The binder covers a patch of helices and loops on a bacterial DNA2/NAM7 helicase-like C-terminal domain-containing protein. The patch mixes nonpolar side chains with charged groups and exposed backbone, and the binder lays three helices across it. Every structure and outcome here is computed, and no experiment backs the predictions.

Target sequence: MVSAKLPKSSAIRDVLGPSTWSHVEGSGEDKWCQEEGDEVLRMLRKLKQMSVSPDLYVITPFVIVADRLRQTIRESDVLRGWVSEDEWHWINKRIGTVHTAQGREAEAVILVLGAPHQTQTGARGWAGARPNLLNVAVTRAKEAIYVIGNRQLWREAGFFRELDRRLP

Starting binder: SEEDFEKAEALLQEAEEALSDEELEAIFGKSGSKAAQKKIIQIEEILDKAYATGMPLEKARKLIRKKVKEAKEILKEEAKQ

The predicted pose of the binder on its target:
Amino acid sequence: MVSAKLPKSSAIRDVLGPSTWSHVEGSGEDKWCQEEGDEVLRMLRKLKQMSVSPDLYVITPFVIVADRLRQTIRESDVLRGWVSEDEWHWINKRIGTVHTAQGREAEAVILVLGAPHQTQTGARGWAGARPNLLNVAVTRAKEAIYVIGNRQLWREAGFFRELDRRLP
Amino acid sequence: SEEDFEKAEALLQEAEEALSDEELEAIFGKSGSKAAQKKIIQIEEILDKAYATGMPLEKARKLIRKKVKEAKEILKEEAKQ
């Protein structure tokens, strides 16, 4: 009975487009980048406007960025009237570091990089040296991965060099 | 489980708080210490093992602290040269 008009398009991918690395320049305290948070909200609001269920994870290399993402999304009220489960439960289940998505899958992953300042090469280097970070992020997104961060700075960081070569 | 997520995040936070920005630059920056990098990369193995085996949180924290301490000693020895 369900429509046979696949192919394997996903509702999130139809709205947000194919996997990509969106270059974001910005600043914030410590490893947080306000402009990256703004981009996540823009993406979520677009999905909400199109009535697309947010079957996705929002993950990041850094705990402090994960904390700020949770706070940003909670304070925005974007989830109100949109997710079927408790909003706090959704936030705690779907937003975090790479281990938040470990052993699970979703239609998409939003990978929020943080560490936006030129002086944070060491932090980016550490993230880029972690073998499981990118592997988990890529393998848990069934249809699309959306990387958000300073592409010029992060493309120099270990495994993110590979990611830069593979994403448009 | 959600308890496992909180445990993994707490362990990662332990490592993030144990390494200053200056130390991260000395380890992973442009002229970073490869020997110290190897110690810090082993933290990822500790996180994976703790998740996979149900290792007690405090035991995993001790292992992480040990790797951080070893990396700092390497930096200290290299600075003498």

Helix 1 of the binder runs past the target's His99 and Val63, helix 2 lies near Gly122 and Trp126, and helix 3 passes Arg130 and Gln102. Target residues discussed below are numbered above 60, apart from Lys31, and all changes are in the binder. Each variant is built on the best design so far, called the reference, and compared with it. Its changes carry forward only if it ranks better.

The first variant, E44K, ranks far worse. Glu44, on helix 3, forms a salt bridge with the target's Arg130. Lysine still lies against that arginine and gains backbone hydrogen bonds, but it puts positive charge beside positive charge. Exchanging attraction for repulsion is the likely cost.

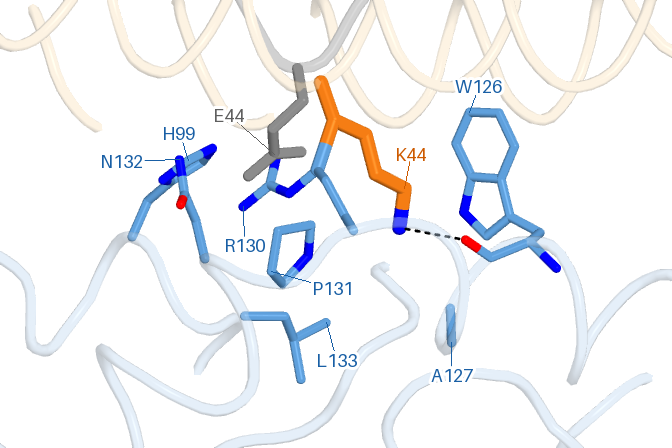
E44K is shown near the target's Trp126 and Arg130, with the old side chain gray, the new one orange and target residues blue. Each close-up shows one of several predicted models, with close polar atoms joined by dashes; the text counts only contacts that most of the models share.

With E2W, L24F and Y51N together, computed binding goes down sharply. Binder position 2 loses its hydrogen bond to His89, Phe24 keeps only Trp126 from leucine's seat on Gly122, Ala123 and Trp126, and Asn51 hardly reaches Gln102, where tyrosine rested. Each site loses something, so the blame cannot be assigned.

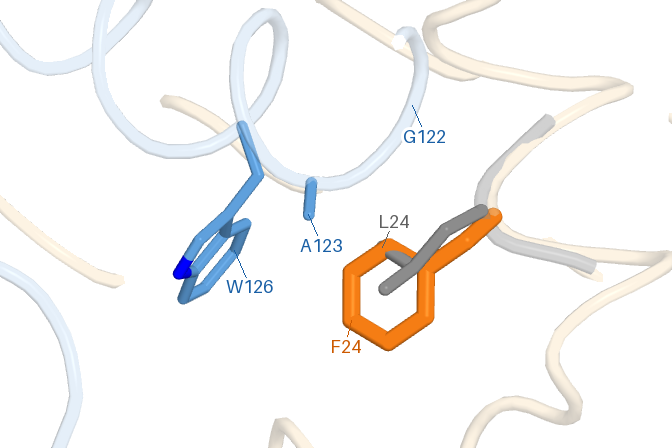
L24F is shown with the target's Gly122, Ala123 and Trp126.

L12V alone ranks worse. Leu12, on helix 1, reaches the target's Val63, Thr97, Trp126 and Arg130, whereas valine touches only His99. Both are hydrophobic, so the difference probably lies in reach: valine is a carbon shorter and branches close to the backbone.

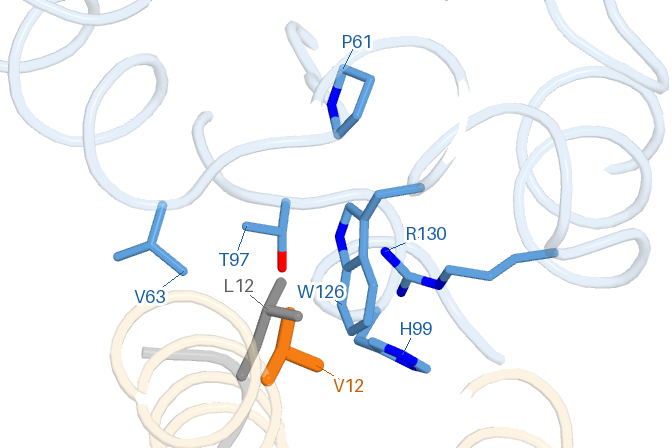
L12V is shown among the target's Val63, Thr97, His99, Trp126 and Arg130.

The combination F5S, Q13F and L24H is predicted to be very damaging. Ser5 trades phenylalanine's packing on Thr100 and Arg104 for a hydrogen bond to the His99 backbone. Phe13 meets Val63 just as glutamine did, and His24 loses Ala123. The binder's Glu9 gains hydrogen bonds to Thr97, a reminder that extra polar contacts need not mean a better design.

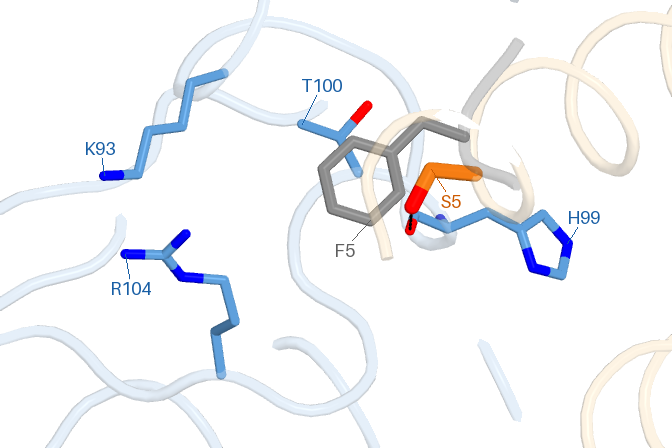
F5S is shown with the target's His99, Thr100 and Arg104.

Computed binding goes up with E16Q, which becomes the reference. Glu16, on helix 1, lies against Phe62 and Trp126 and hydrogen bonds to the Val63 backbone. Glutamine keeps these contacts and adds a bond to the backbone of Pro61. Its amide can donate a hydrogen bond to a carbonyl, which a charged carboxylate cannot, and a neutral group is cheaper to bury beside aromatic rings. Both effects plausibly contribute. The binder's Leu19 also settles onto Trp126.

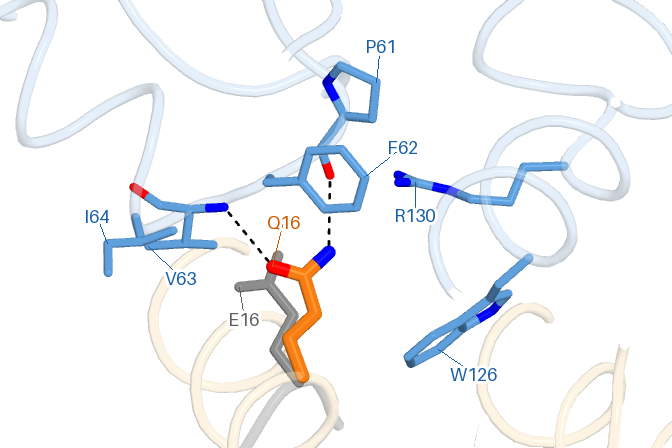
E16Q is shown with the target's Pro61, Phe62, Val63 and Trp126.

Q13K is predicted to be tolerated, ranking about level, and is not kept. Lysine leans on the target's Val63 as glutamine did. The contact probably uses the carbon stem both side chains share, leaving the tip fairly free to vary.

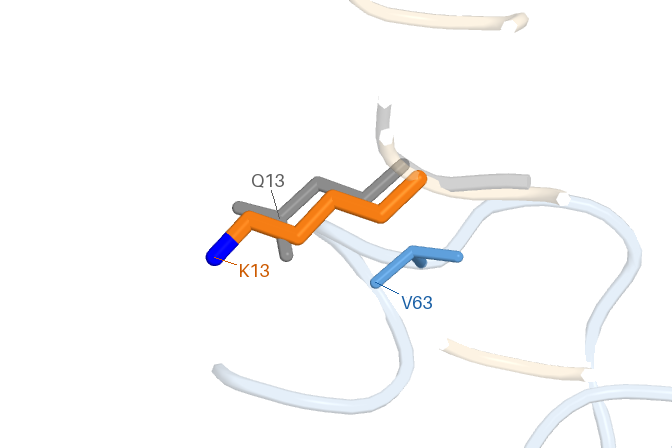
Q13K is shown beside the target's Val63.

The variant with F5Y, L19I and E44V ranks far worse. Tyr5 gains a hydrogen bond to Arg104 but leaves Thr100, and Ile19, in the loop after helix 1, only grazes Trp126. Val44 still touches Arg130 without the salt bridge. Any of these losses could matter.

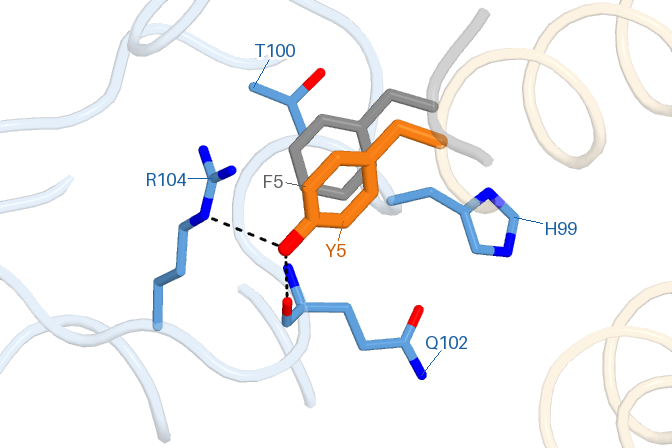
F5Y is shown with the target's His99, Thr100 and Arg104.

L12Q, Q16F and F28Y send computed binding far down, and the binder shifts on the target. Gln12 leaves Val63 and Thr97 for Arg130. Phe16 finds new packing, including on the target's Lys31, but its ring cannot make the backbone hydrogen bonds. Tyr28 keeps phenylalanine's neighbors. Since the whole arrangement moves, individual effects are hard to read.

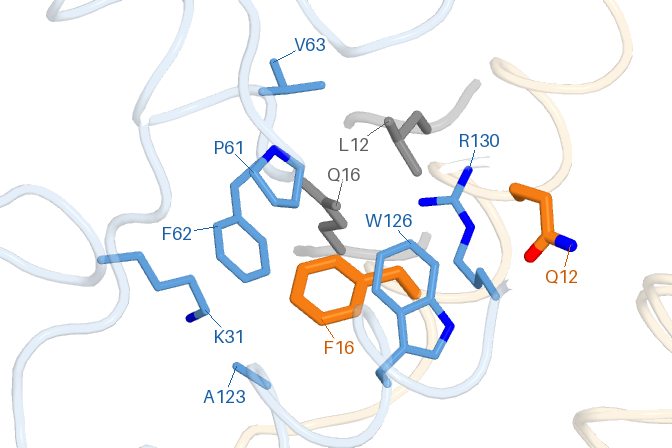
Q16F and L12Q are shown with the target's Lys31, Phe62, Val63, Trp126 and Arg130.

E9G, D21F and F28Y also rank far worse, and the prediction cannot place this binder reliably, so there are no new contacts to read. In the reference, Glu9 pairs with Arg70, Asp21 pairs with the target's Lys31, and Phe28 covers Gly122, Gly125, Trp126 and Ala129. The changes remove the acidic partner from both salt bridges, and glycine may also loosen helix 1.

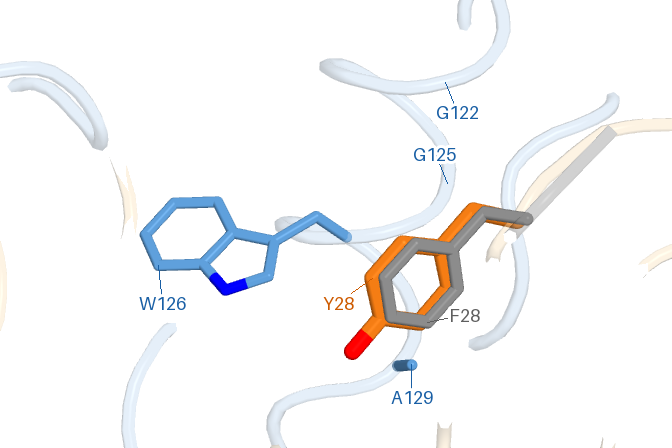
F28Y is shown with the target's Gly122, Gly125, Trp126 and Ala129.

Together, Q13K, E44M and L47I are predicted to be advantageous, and all three enter the reference. Lys13 stays on Val63, and Ile47 only brushes His99, like the leucine before it. Met44 gives up the salt bridge but lies against both Trp126 and Arg130, while the binder's Asp48 takes over the pairing with that arginine. A long, flexible, uncharged side chain seems to suit this spot. Methionine is the likeliest source of the gain, although it is not tested alone.

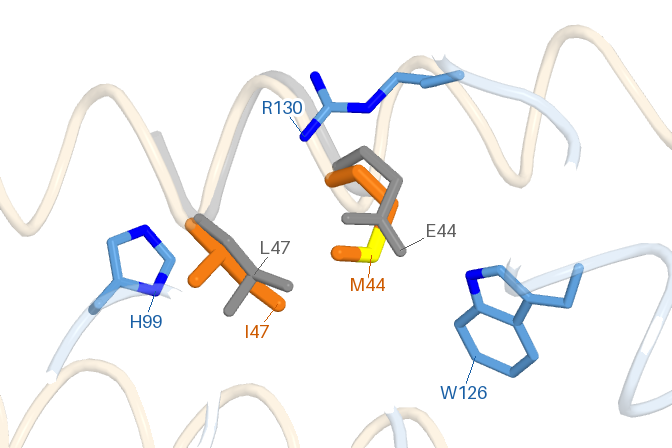
E44M and L47I are shown with the target's His99, Trp126 and Arg130.

Computed binding falls steeply with F5I, E9D and L24H. Ile5 keeps Thr100 but loses His99. Asp9 preserves the Arg70 salt bridge and bonds to Thr97, yet the shorter acid no longer rests on Val63. His24 again lacks leucine's contact with Ala123, and the binder's Asp21 loses its salt bridge to the target's Lys31.

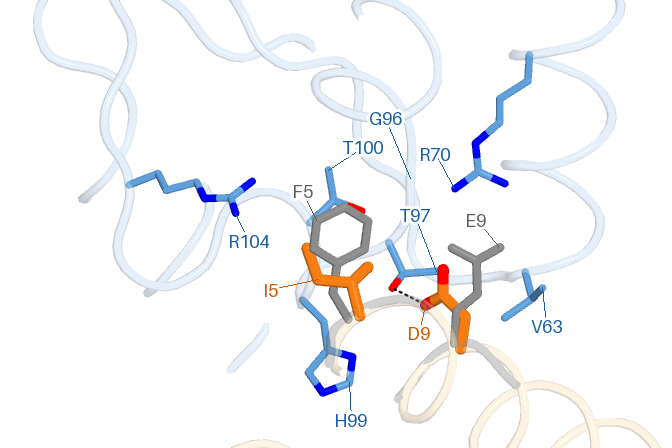
E9D and F5I are shown with the target's Val63, Arg70, Thr97, His99 and Thr100.

L12V, L19S and Y51F rank worse. Val12 holds Val63 but misses Thr97, Ser19 drops away from Trp126, and Phe51 keeps tyrosine's packing on His99 and Gln102. Because L12V was unfavorable alone, it may account for some of this decline.

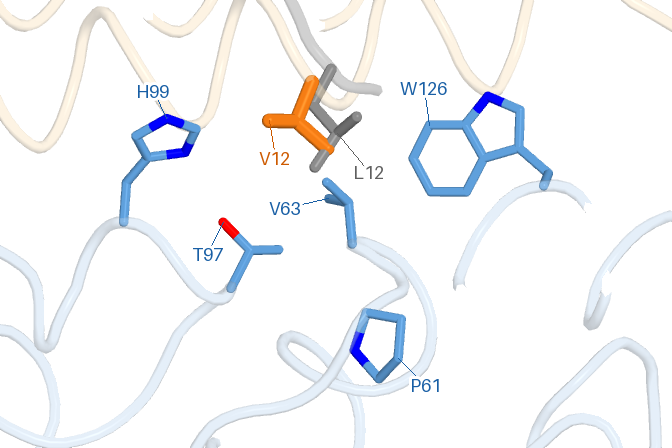
L12V is shown with the target's Val63, Thr97 and Trp126.

The set E2D, L19S and M44G is predicted to be highly damaging. Glu2 was only marginally in touch with His89, so little is visibly lost there. Ser19 and Gly44, however, both give up Trp126, and glycine scarcely meets Arg130. Stripping nonpolar cover from the tryptophan is a reasonable explanation, perhaps compounded by glycine's poor fit in a helix.

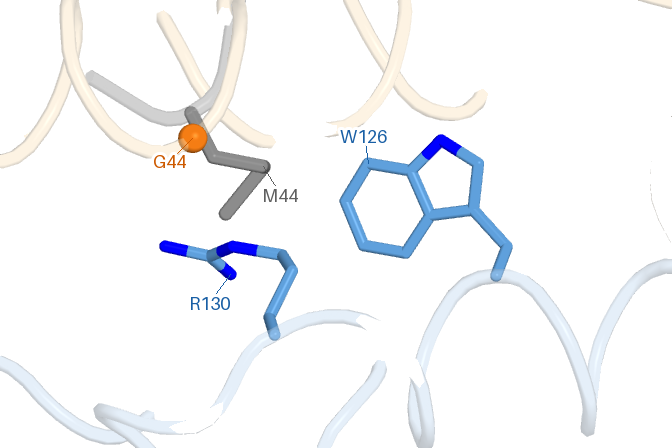
M44G is shown with the target's Trp126 and Arg130.

With K13L, Q16E and F28Y, the design ranks far worse. Leu13 still sits on Val63. Glu16 loses the bond to the Pro61 backbone, undoing an earlier gain, and Tyr28 loses Gly122. All three variants containing F28Y fare badly, but each has other changes, so the hydroxyl is only a suspect.

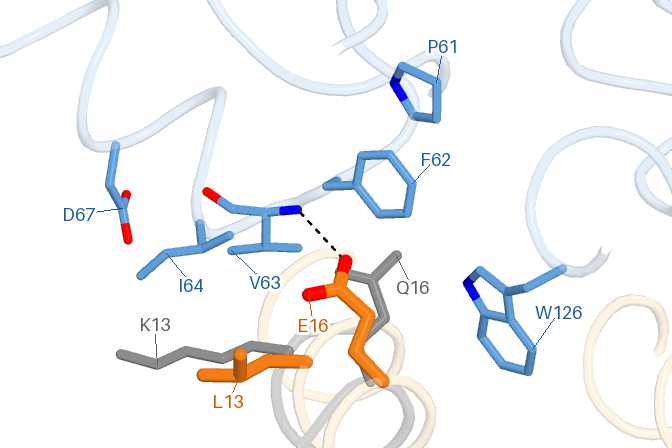
Q16E and K13L are shown with the target's Pro61, Phe62, Val63 and Trp126.

S1Y, F5L and E9D lower computed binding greatly. Binder position 1 makes no lasting contact either way, and Leu5 keeps phenylalanine's partners, His99 and Thr100. The visible difference is at Asp9, which bonds to Thr97 but loses both Val63 and Arg70. This suggests that glutamate's length matters as well as its charge.

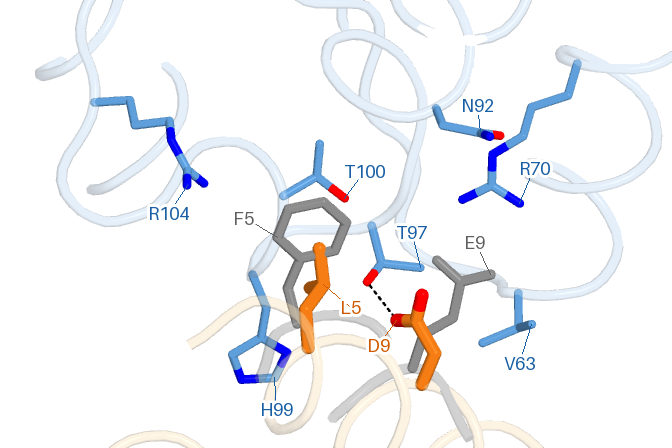
E9D and F5L are shown with the target's Val63, Arg70, Thr97, His99 and Thr100.

F5A, E25N and I43V rank better and are carried forward. Ala5 keeps His99 while releasing Thr100, so a ring is not essential there. On helix 2, Asn25 retains the hydrogen bond to the Gly122 backbone and adds one to that of Thr119. Position 43 makes no lasting target contact before or after, and the binder's Tyr51 gains a bond to the Gln102 backbone. As at position 16, an amide replaces an acid facing target backbone, though the credit here belongs to the set.

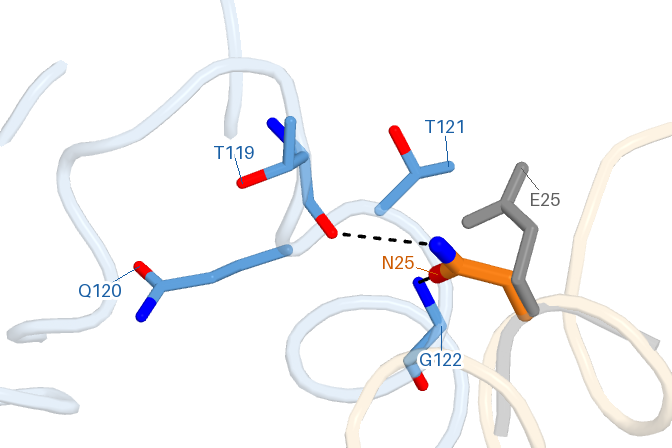
E25N is shown with the target's Thr119, Gln120, Thr121 and Gly122.

Computed binding goes down with S1N, E2D and Q16S. Asn1 remains at the fringe of Arg104, and Asp2 gains salt bridges to Lys93 and Arg104. Ser16, however, keeps only Trp126, apparently too short to reach Phe62 or the backbone of Pro61 and Val63. The Asp48 bridge to Arg130 also disappears. New ion pairs at the binder's tip seem not to repay these losses.

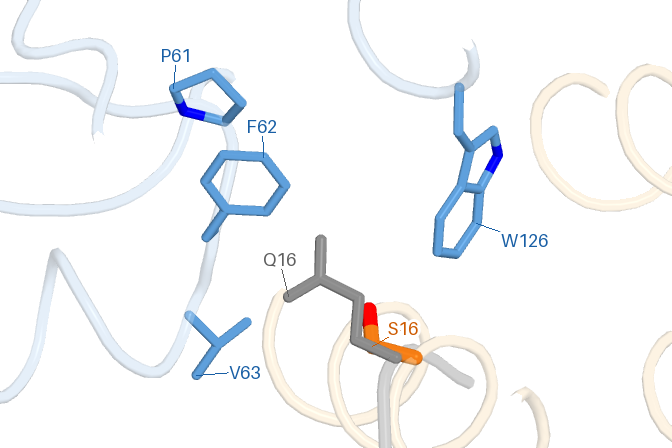
Q16S is shown with the target's Pro61, Phe62, Val63 and Trp126.

I40G leaves the ranking essentially unchanged and is not adopted. Ile40, on helix 3, rests against the target's Trp126. Glycine instead makes a backbone hydrogen bond to it, and the binder's Val43 moves into contact with the tryptophan. That rearrangement may compensate for the missing side chain.

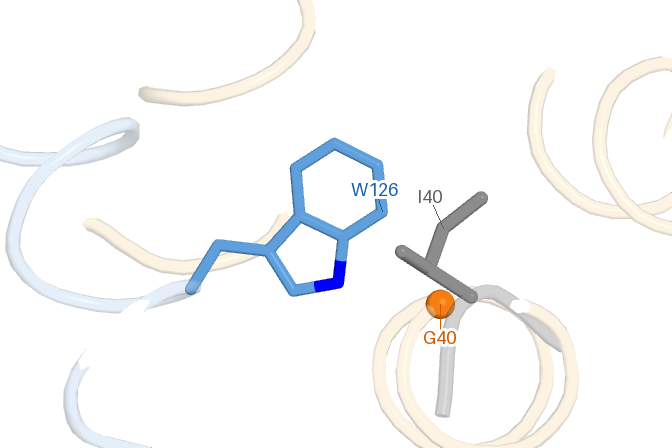
I40G is shown beside the target's Trp126.

The best design overall carries F5A, Q13K, E16Q, E25N, I43V, E44M and L47I. It ranks far better than the start, and its interface is predicted with confidence.

Final binder: SEEDAEKAEALLKEAQEALSDEELNAIFGKSGSKAAQKKIIQVMEIIDKAYATGMPLEKARKLIRKKVKEAKEILKEEAKQ

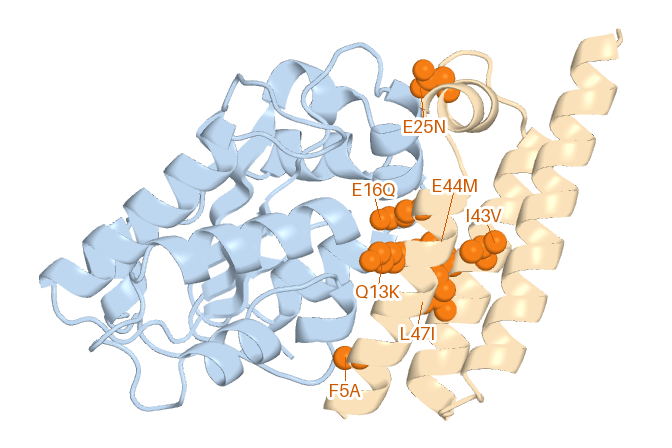
The final complex is shown with the target pale blue, the binder pale orange and the side chains that differ from the start as orange spheres.

The predictions favor a binder that surrounds the target's Trp126 with nonpolar side chains, here Leu19, Leu24, Phe28 and Met44, and offers neutral amides to exposed target backbone. Gln16, bonding to Pro61 and Val63, is the best-supported amide, with Asn25 a likely counterpart at Thr119 and Gly122. Position 12 prefers leucine's reach to Val63 and Thr97. The favored designs also keep acids facing the target's basic residues, with Glu9 at Arg70, Asp21 at Lys31 and Asp48 at Arg130, and rest Tyr51 on His99 and Gln102. Alanine can suffice at position 5, and positions 13 and 40 allow some latitude.

The clearest things to avoid are a positive charge at position 44, valine at 12 and an acid at 16. Evidence from combined changes also argues against shortening the side chains at 9, 16, 19 or 44, putting a ring at 16 or 24, and adding a hydroxyl to Phe28.